Reading a nanobody interface on a bacterial acetyltransferase

The target was a bacterial protein containing an N-acetyltransferase domain. The site was a pair of helical stretches and their neighbouring loops, where exposed hydrophobic side chains lay among polar and acidic ones.

Target sequence: MEEAKDVLVLQASYTNPVHAEAICHVLNGYAEDPMGGGQSLSAEVLLHLPGELAKRPHAFSVLAFVNGEPAGLVNCFEGFSTFACRPLVNIHDVAVMKAFRGLGLSQKMLQKVEDIARQRGCCKITLEVLEGNAVAQASYSKFGFAAGMFDPAHGRMLFWTKPL

Starting nanobody (VHH) sequence: EVQLVESGGGLVQPGGSLTLSCAASGSTSRIIATAWYRQAPGKKRELVAGIYVLGTTFYMDSVKGRFTISRDNAKNSVYLQMNSLRAEDTAVYYCAARIRFTDDPYYWGQGTLVTVSS

A model of the two together, with the target as the first chain:
């Protein structure tokens, strides 16, 4: 009964219509999931996001397809480590459609991101994860991420925002 | 080089239904997304719903669950099924098609008027 699953993991082309639609499909599916906030992205975001990503030379995305269906997405932005004088990759979103969880897609996509980061000469990959999201933290730890920027004398690095 | 023709507008009572059609001609194989916009008098034009070429749909919040966008590839047409219409849905509805993701102007139809009145 075990049908073979054809898993394809690739770096997206933002000008390829199939990839662009897949990015919107997976990201919105995750946004609708309780773990992603439980609310669809705005129609304006869903219409314009691929074009906006295409304009950013440091943006790249990895897609996973299962039997031709969009199943997973990682959105990344290349940054720079001043102390290392080397590029880095920041992972902005990791999403797997609910129907395709349990197939190891996040690990496969993260491996593709690592391959791209190494090809670019990056010194590290970074991400932000909610302290209360134990499932995501476990997945990232399995891949080799660890909490960083902890100084026993000065504490943890905080992520602060100011709306503009 | 893409032309869009809307149809299906008209007068309807609150709670009623209408189906809008957008027929595309010209270089239709290049279309990557089609969307409906609406503009009420004195208001900014707003995105209502859209559909990508492979069928992914999206909706503004106020129409979710009431409006359904669909596509018939054989007729090169996109439809907007509007149910449970309200007075605030009164507007001129425009069909727009996109062929590039970056800084591209949308191709636009001339619009079709929907009036929801008691």
């Amino acid at each position: 009964m075990e049908e073979a699953k054809d898993v394809l993991v690739l770096q997206a082309s933002y000008t390829n219509p199939v990839h662009a639609e897949a990015i919107c499909h997976v990201l919105n599916g995750y946004a609708e999931d309780p773990m992603g906030g439980g609310q669809s992205l705005s129609a304006e975001v869903l219409l314009h996001l691929p074009g906006e990503l295409a304009k950013r030379p440091h943006a790249f995305s990895v897609l996973a397809f299962v039997n031709g269906e969009p199943a997973g997405l990682v959105n990344c932005f290349e940054g720079f480590s001043t102390f290392a004088c080397r590029p880095l990759v920041n992972i902005h979103d990791v999403a797997v459609m609910k129907a395709f969880r349990g197939l190891g897609l996040s690990q496969k996509m993260l491996q593709k991101v690592e391959d791209i980061a190494r090809q670019r000469g990056c010194c590290k990959i970074t991400l932000e994860v909610l302290e209360g999201n134990a499932v995501a933290q476990a997945s990232y730890s399995k891949f080799g991420f660890a909490a960083g920027m902890f100084d026993p004398a000065h504490g943890r690095m905080l992520f602060w925002t100011k709306p503009l | 080089e893409v032309q869009l023709v809307e149809s299906g507008g008209g007068l309807v009572q609150p709670g009623g239904s209408l189906t809008l059609s957008c027929a595309a001609s010209g270089s239709t194989s290049r279309i990557i997304a089609t969307a409906w916009y609406r503009q009420a008098p004195g208001k900014k034009r707003e995105l209502v719903a859209g559909i990508y070429v492979l069928g992914t749909t999206f909706y503004m919040d106020s129409v979710k669950g009431r409006f359904t966008i669909s596509r018939d590839n054989a007729k090169n047409s996109v439809y907007l099924q509007m149910n449970s219409l309200r007075a605030e849905d009164t507007a001129v509805y425009y069909c727009a098609a996109r062929i590039r993701f970056t800084d591209d102007p949308y191709y636009w139809g001339q619009g079709t008027l929907v009036t929801v009145s008691s």

All structures and binding outcomes here were computed predictions, not measurements. Residues are numbered sequentially along each chain, not by an antibody scheme.

Initially, the binder's CDR2 loop lay across both helical stretches, around target Glu21 and Leu46. CDR1 and CDR3 reached target Pro17, and the framework rested against target Ala43, Glu44 and Leu47. Each trial edited the parent sequence, meaning the best design up to that point.

Trial 1 made Val53Phe in CDR2, where valine only grazed target Glu21. With this edit, predicted binding improved. The ring lay against target Pro17 and Val18, probably covering hydrophobic surface beyond valine's reach. Phe53 was carried forward.

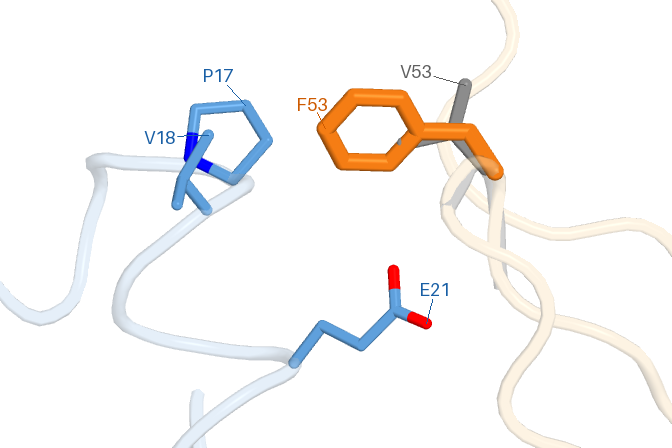
Val53Phe, with the old side chain gray, the new one orange, and target Pro17, Val18 and Glu21 blue. Here and below, any dashes link polar atoms that lie close in one sampled model; the text counts only contacts that most of the models share.

Trial 2 combined Tyr52Leu/Phe58Tyr/Asp103Ser. In CDR2, Tyr52 touched target Glu21 and Cys24 and hydrogen-bonded to the Leu46 backbone, while Phe58 covered target Ala43, Leu46 and Leu47. In CDR3, Asp103 formed a salt bridge with target Lys55. The variant fell far short of the parent sequence in modelled binding. It could not be placed reliably, leaving no contacts to apportion the blame.

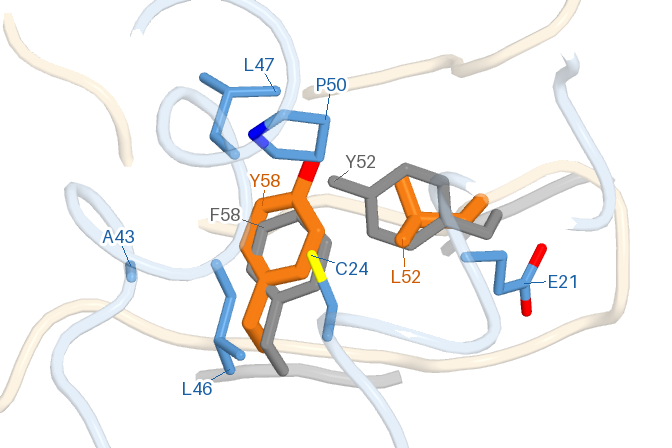
Tyr52Leu/Phe58Tyr with target Glu21, Cys24, Ala43, Leu46 and Leu47.

Trial 3 made Arg98Lys/Ile99Thr/Tyr106Leu in CDR3. Arg98 hydrogen-bonded to the backbone of target Leu47, Tyr106 brushed target Leu47 and His48, and Ile99 had no lasting contact. Computed binding strength was higher, and all three edits were kept. Lys98 only skimmed target Leu47 and His48, and the other two made no stable contact, although binder Phe53 gained a backbone hydrogen bond to target Glu21. These contacts did not clearly explain the gain.

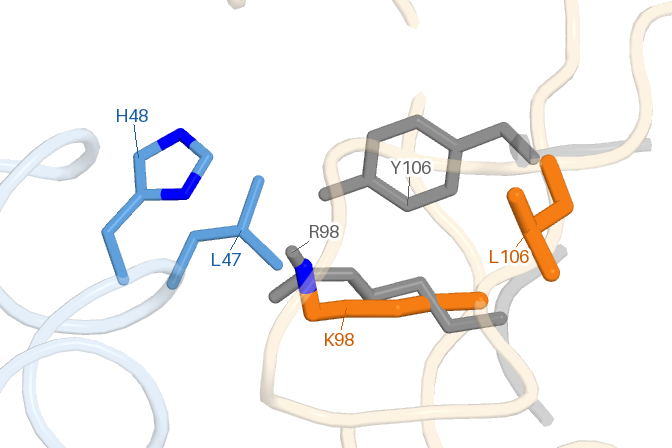
Arg98Lys/Tyr106Leu with target Leu47 and His48.

Trial 4 made Leu54His in CDR2, replacing a leucine that rested on target Val18 and Glu21. Binding was expected to be poorer. Histidine retained the Glu21 contacts, but neither it nor binder Phe53 packed against Val18, and Phe53 lost its backbone hydrogen bond. A polar ring probably suited this hydrophobic spot less well.

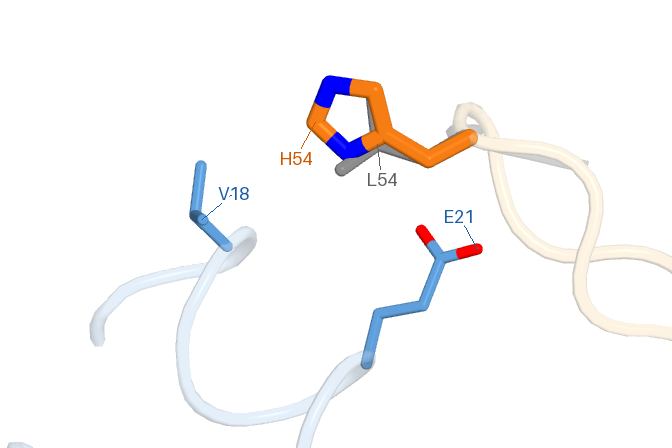
Leu54His with target Val18 and Glu21.

Trial 5 made Tyr52Asn. The tyrosine bridged the helical stretches, touching target Glu21, Cys24 and Leu46 and hydrogen-bonding to the backbone of Leu46 and Leu47. The edit greatly weakened predicted binding. The nanobody sat differently, with Asn52 just reaching target Asn67 and Gly68. Asparagine was presumably too short and polar to form the same bridge.

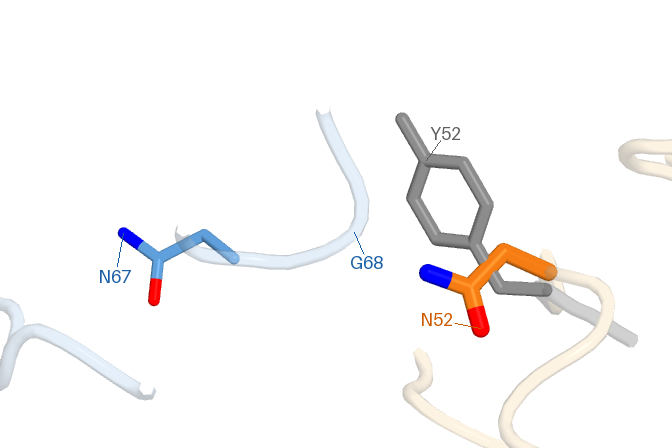
Tyr52Asn with target Asn67 and Gly68, the old binder overlaid on the new pose.

Trial 6 tested Phe58Tyr alone, adding a hydroxyl to the ring covering target Ala43, Leu46 and Leu47. This binder was predicted to underperform the parent sequence by a wide margin. Tyrosine touched the same residues, and binder Thr102 gained contact with target Gly51, so the contacts did not explain the loss. One possibility was the cost of burying a hydroxyl without a hydrogen-bonding partner.

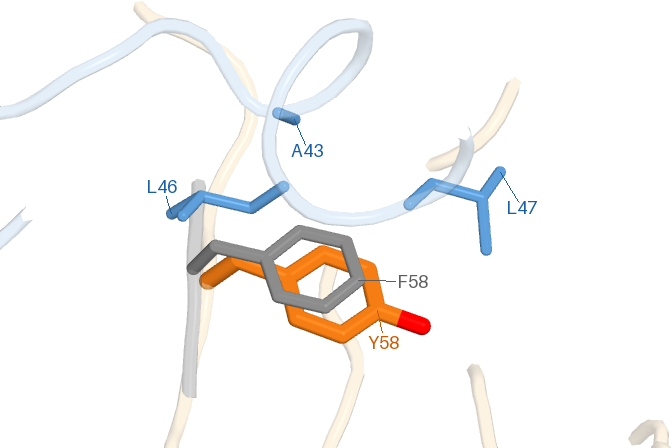
Phe58Tyr with target Ala43, Leu46 and Leu47.

Trial 7 made Phe58Val, exchanging the ring on that same patch for a small branched side chain. Modelled binding strength was far lower, and no dependable binding arrangement emerged. Hydrophobicity alone seemed insufficient without phenylalanine's reach and broad face.

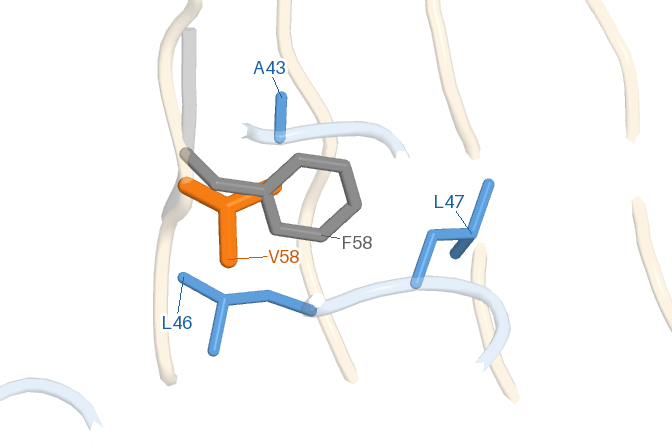
Phe58Val with target Ala43, Leu46 and Leu47.

Trial 8 combined Tyr52Asn/Phe101Val/Pro105Asp. Besides the bridging tyrosine, it replaced two CDR3 residues: Phe101, which lay on target Pro17, Ala20 and Pro50, and Pro105, which had no persistent contact. Binding was expected to be much poorer. Asn52 hydrogen-bonded to target Glu21 but no longer to Leu46 or Leu47, and binder Phe53 and Leu54 lost their backbone bonds. Val101 added target Thr15, while Asp105 stayed clear. Given trial 5, Tyr52Asn was the likeliest cause.

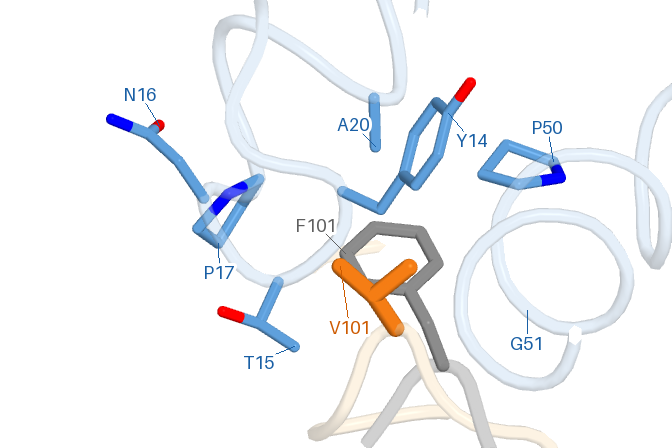
Phe101Val with target Thr15, Pro17, Ala20 and Pro50.

Trial 9 isolated Phe101Val, removing the ring from target Pro17, Ala20 and Pro50. On its own, the edit improved predicted binding, and it joined the parent sequence. Valine kept those contacts and added target Thr15, perhaps because a compact side chain nestled more easily there. The previous combination had apparently masked a useful edit.

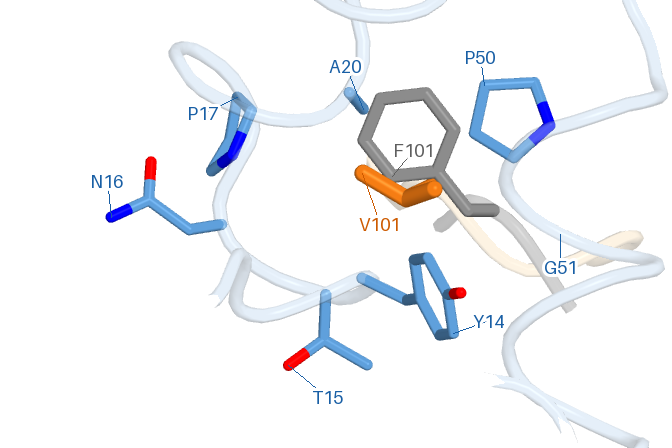
Phe101Val among target Thr15, Pro17, Ala20 and Pro50.

Trial 10 made Thr56Gln in CDR2. Threonine touched target Glu21 and His25, hydrogen-bonding to Glu21 through both backbone and side chain. The variant matched the parent sequence in computed binding and was not kept. Glutamine moved the side-chain bond to His25, plausibly an even trade.

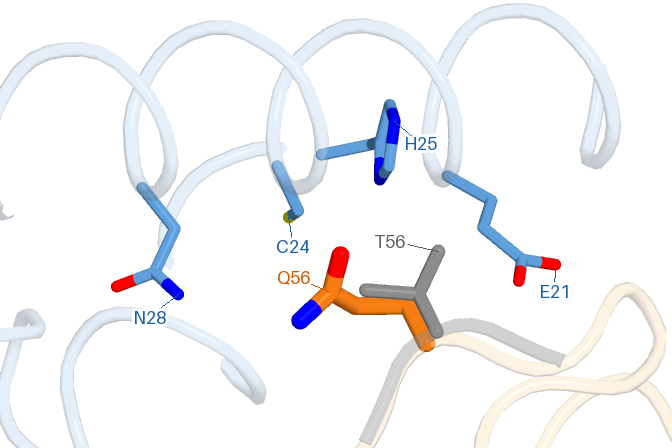
Thr56Gln with target Glu21, Cys24, His25 and Asn28.

Trial 11 made Asp103Ala, at a CDR3 position that by then had no consistent target contact. Predicted binding strength stayed level, and the parent sequence stood. Alanine made no lasting contact either, suggesting that the salt bridge seen earlier mattered little in this design.

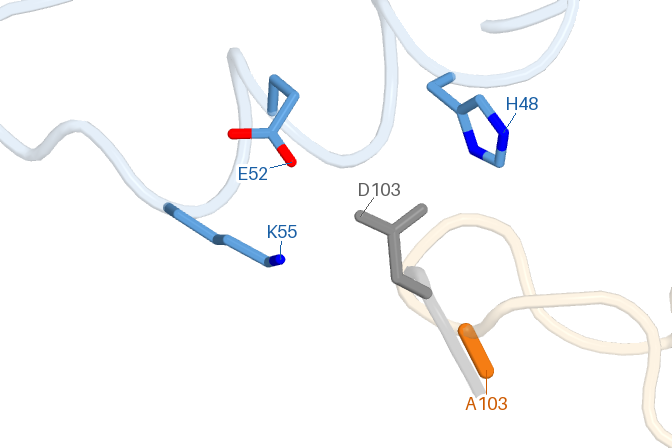
Asp103Ala with target His48, Glu52 and Lys55.

Trial 12 combined Tyr52Lys/Phe53Ala/Thr56Ser, changing the bridging tyrosine, the ring on target Pro17 and Val18, and the threonine on target Glu21 and His25. Binding was expected to be far poorer. Lys52 still reached target Glu21 and the Leu46 backbone but lost Cys24 and Leu47. Ala53 merely grazed Glu21, Ser56 lost His25, and binder Gly55 lost its backbone bond. Thinner packing across CDR2 probably accounted for the drop.

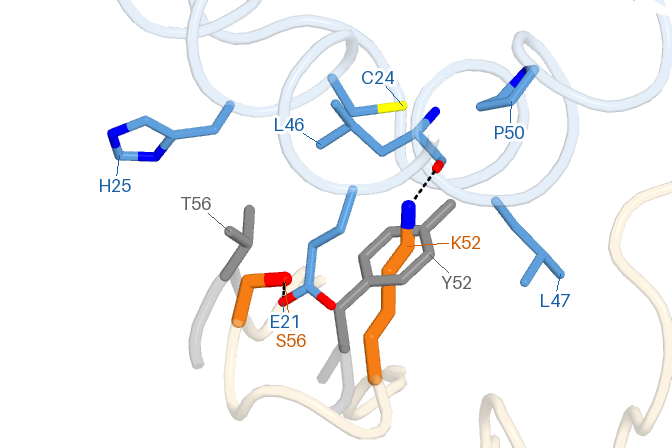
Tyr52Lys/Thr56Ser with target Glu21, Cys24, His25, Leu46 and Leu47.

Trial 13 made Gly55Asn in CDR2, where glycine's backbone hydrogen-bonded to target Glu21. The edit left modelled binding essentially unchanged and was not retained. Asparagine made the same bond, consistent with an interaction that needed no particular side chain.

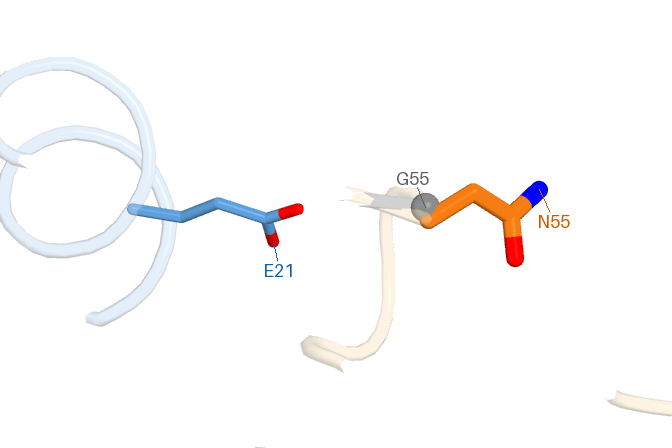
Gly55Asn with target Glu21.

Trial 14 combined Ala33Val/Phe53Ile/Pro105Asp. Ala33, in CDR1, and Pro105 had no stable contacts, while Phe53 covered target Pro17 and Val18. This binder was predicted to roughly equal the parent sequence, which stayed in place. Ile53 only brushed target Glu21, binder Tyr52 lost its bond to target Leu47, and binder Val101 left target Pro17. Asp105 remained unengaged, but Val33 now packed against target Leu47, which may have offset the losses.

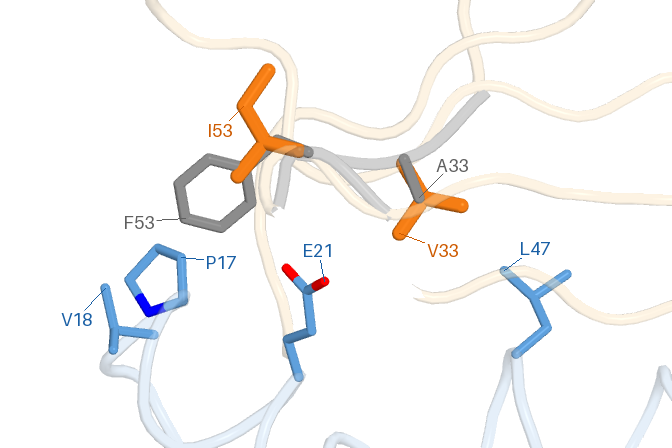
Ala33Val/Phe53Ile with target Pro17, Val18, Glu21 and Leu47.

Trial 15 made Gly55Tyr, returning to the glycine bonded to target Glu21. Computed binding strength was about the same, so glycine stayed. Tyr55 preserved the backbone bond, although neighbouring Phe53 lost its own. The position seemed to have room for a large side chain but little for it to grip.

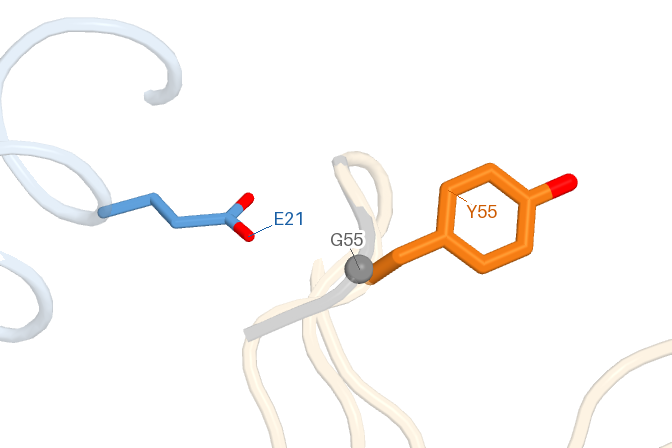
Gly55Tyr with target Glu21.

Trial 16 combined Arg30Ser/Tyr52Met/Pro105Asp. Arg30, in CDR1, and Pro105 lacked lasting contacts, whereas Tyr52 linked the helical stretches. Binding was expected to be poorer. Met52 lay against target Glu21, Cys24 and Leu46 without tyrosine's hydrogen bonds, and Ser30 and Asp105 stayed off the target. Elsewhere, some packing on target His25 and Pro17 was lost, and binder Asp104 paired with target Lys55 while nearing the like-charged Glu52. The missing hydrogen bonds were a plausible cause, though Tyr52Met was not tested alone.

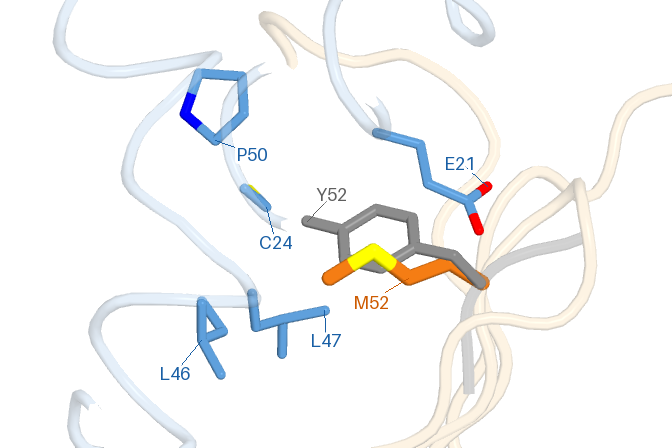
Tyr52Met with target Glu21, Cys24, Leu46 and Leu47.

Trial 17 combined Phe53His/Leu54Val/Val101Tyr, changing residues that together covered target Thr15, Pro17, Val18, Ala20, Glu21 and Pro50. The edits sharply weakened predicted binding, and the binder's placement was too uncertain to interpret. Added polarity, shorter reach at position 54 or crowding at 101 could each have contributed.

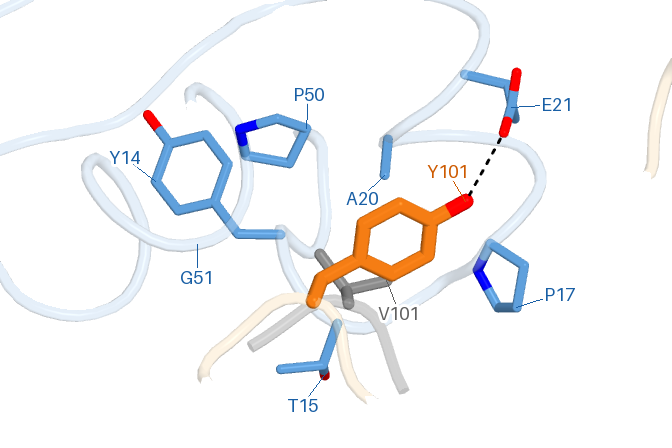
Val101Tyr with target Thr15, Pro17, Ala20 and Pro50.

The best design overall came from trial 9 and carried Val53Phe/Arg98Lys/Ile99Thr/Phe101Val/Tyr106Leu. Its predicted binding was far better than the starting design's, and its interface was modelled with confidence.

Final sequence: EVQLVESGGGLVQPGGSLTLSCAASGSTSRIIATAWYRQAPGKKRELVAGIYFLGTTFYMDSVKGRFTISRDNAKNSVYLQMNSLRAEDTAVYYCAAKTRVTDDPLYWGQGTLVTVSS

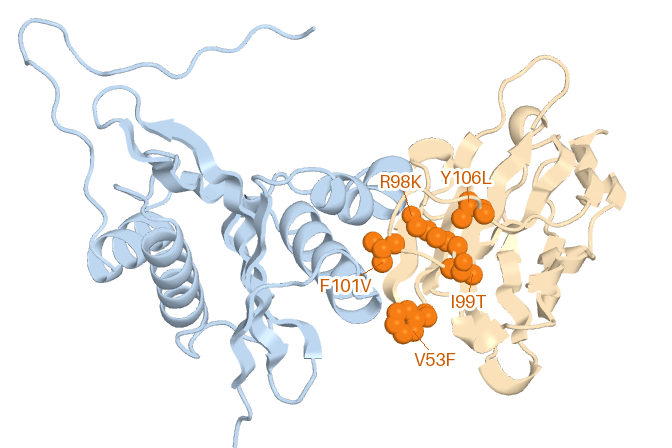
The final complex, with the target pale blue, the binder pale orange, and side chains that differ from the start as orange spheres.

For this target, the predictions favored two aromatic anchors on the binder: Tyr52, combining packing with hydrogen bonds to the backbone of target Leu46 and Leu47, and Phe58, covering target Ala43, Leu46 and Leu47. They also favored hydrophobic cover around target Pro17 and Val18, supplied by binder Phe53, Leu54 and a compact Val101, with the backbone of binder residues 53 to 56 holding target Glu21.

Binder positions 55, 56 and 103 tolerated the single edits tried, and the edits at 98, 99 and 106 were supported only as a group. The predictions argued against replacing Tyr52, putting polar histidine at 54, and either shrinking Phe58 or adding even a hydroxyl to its ring.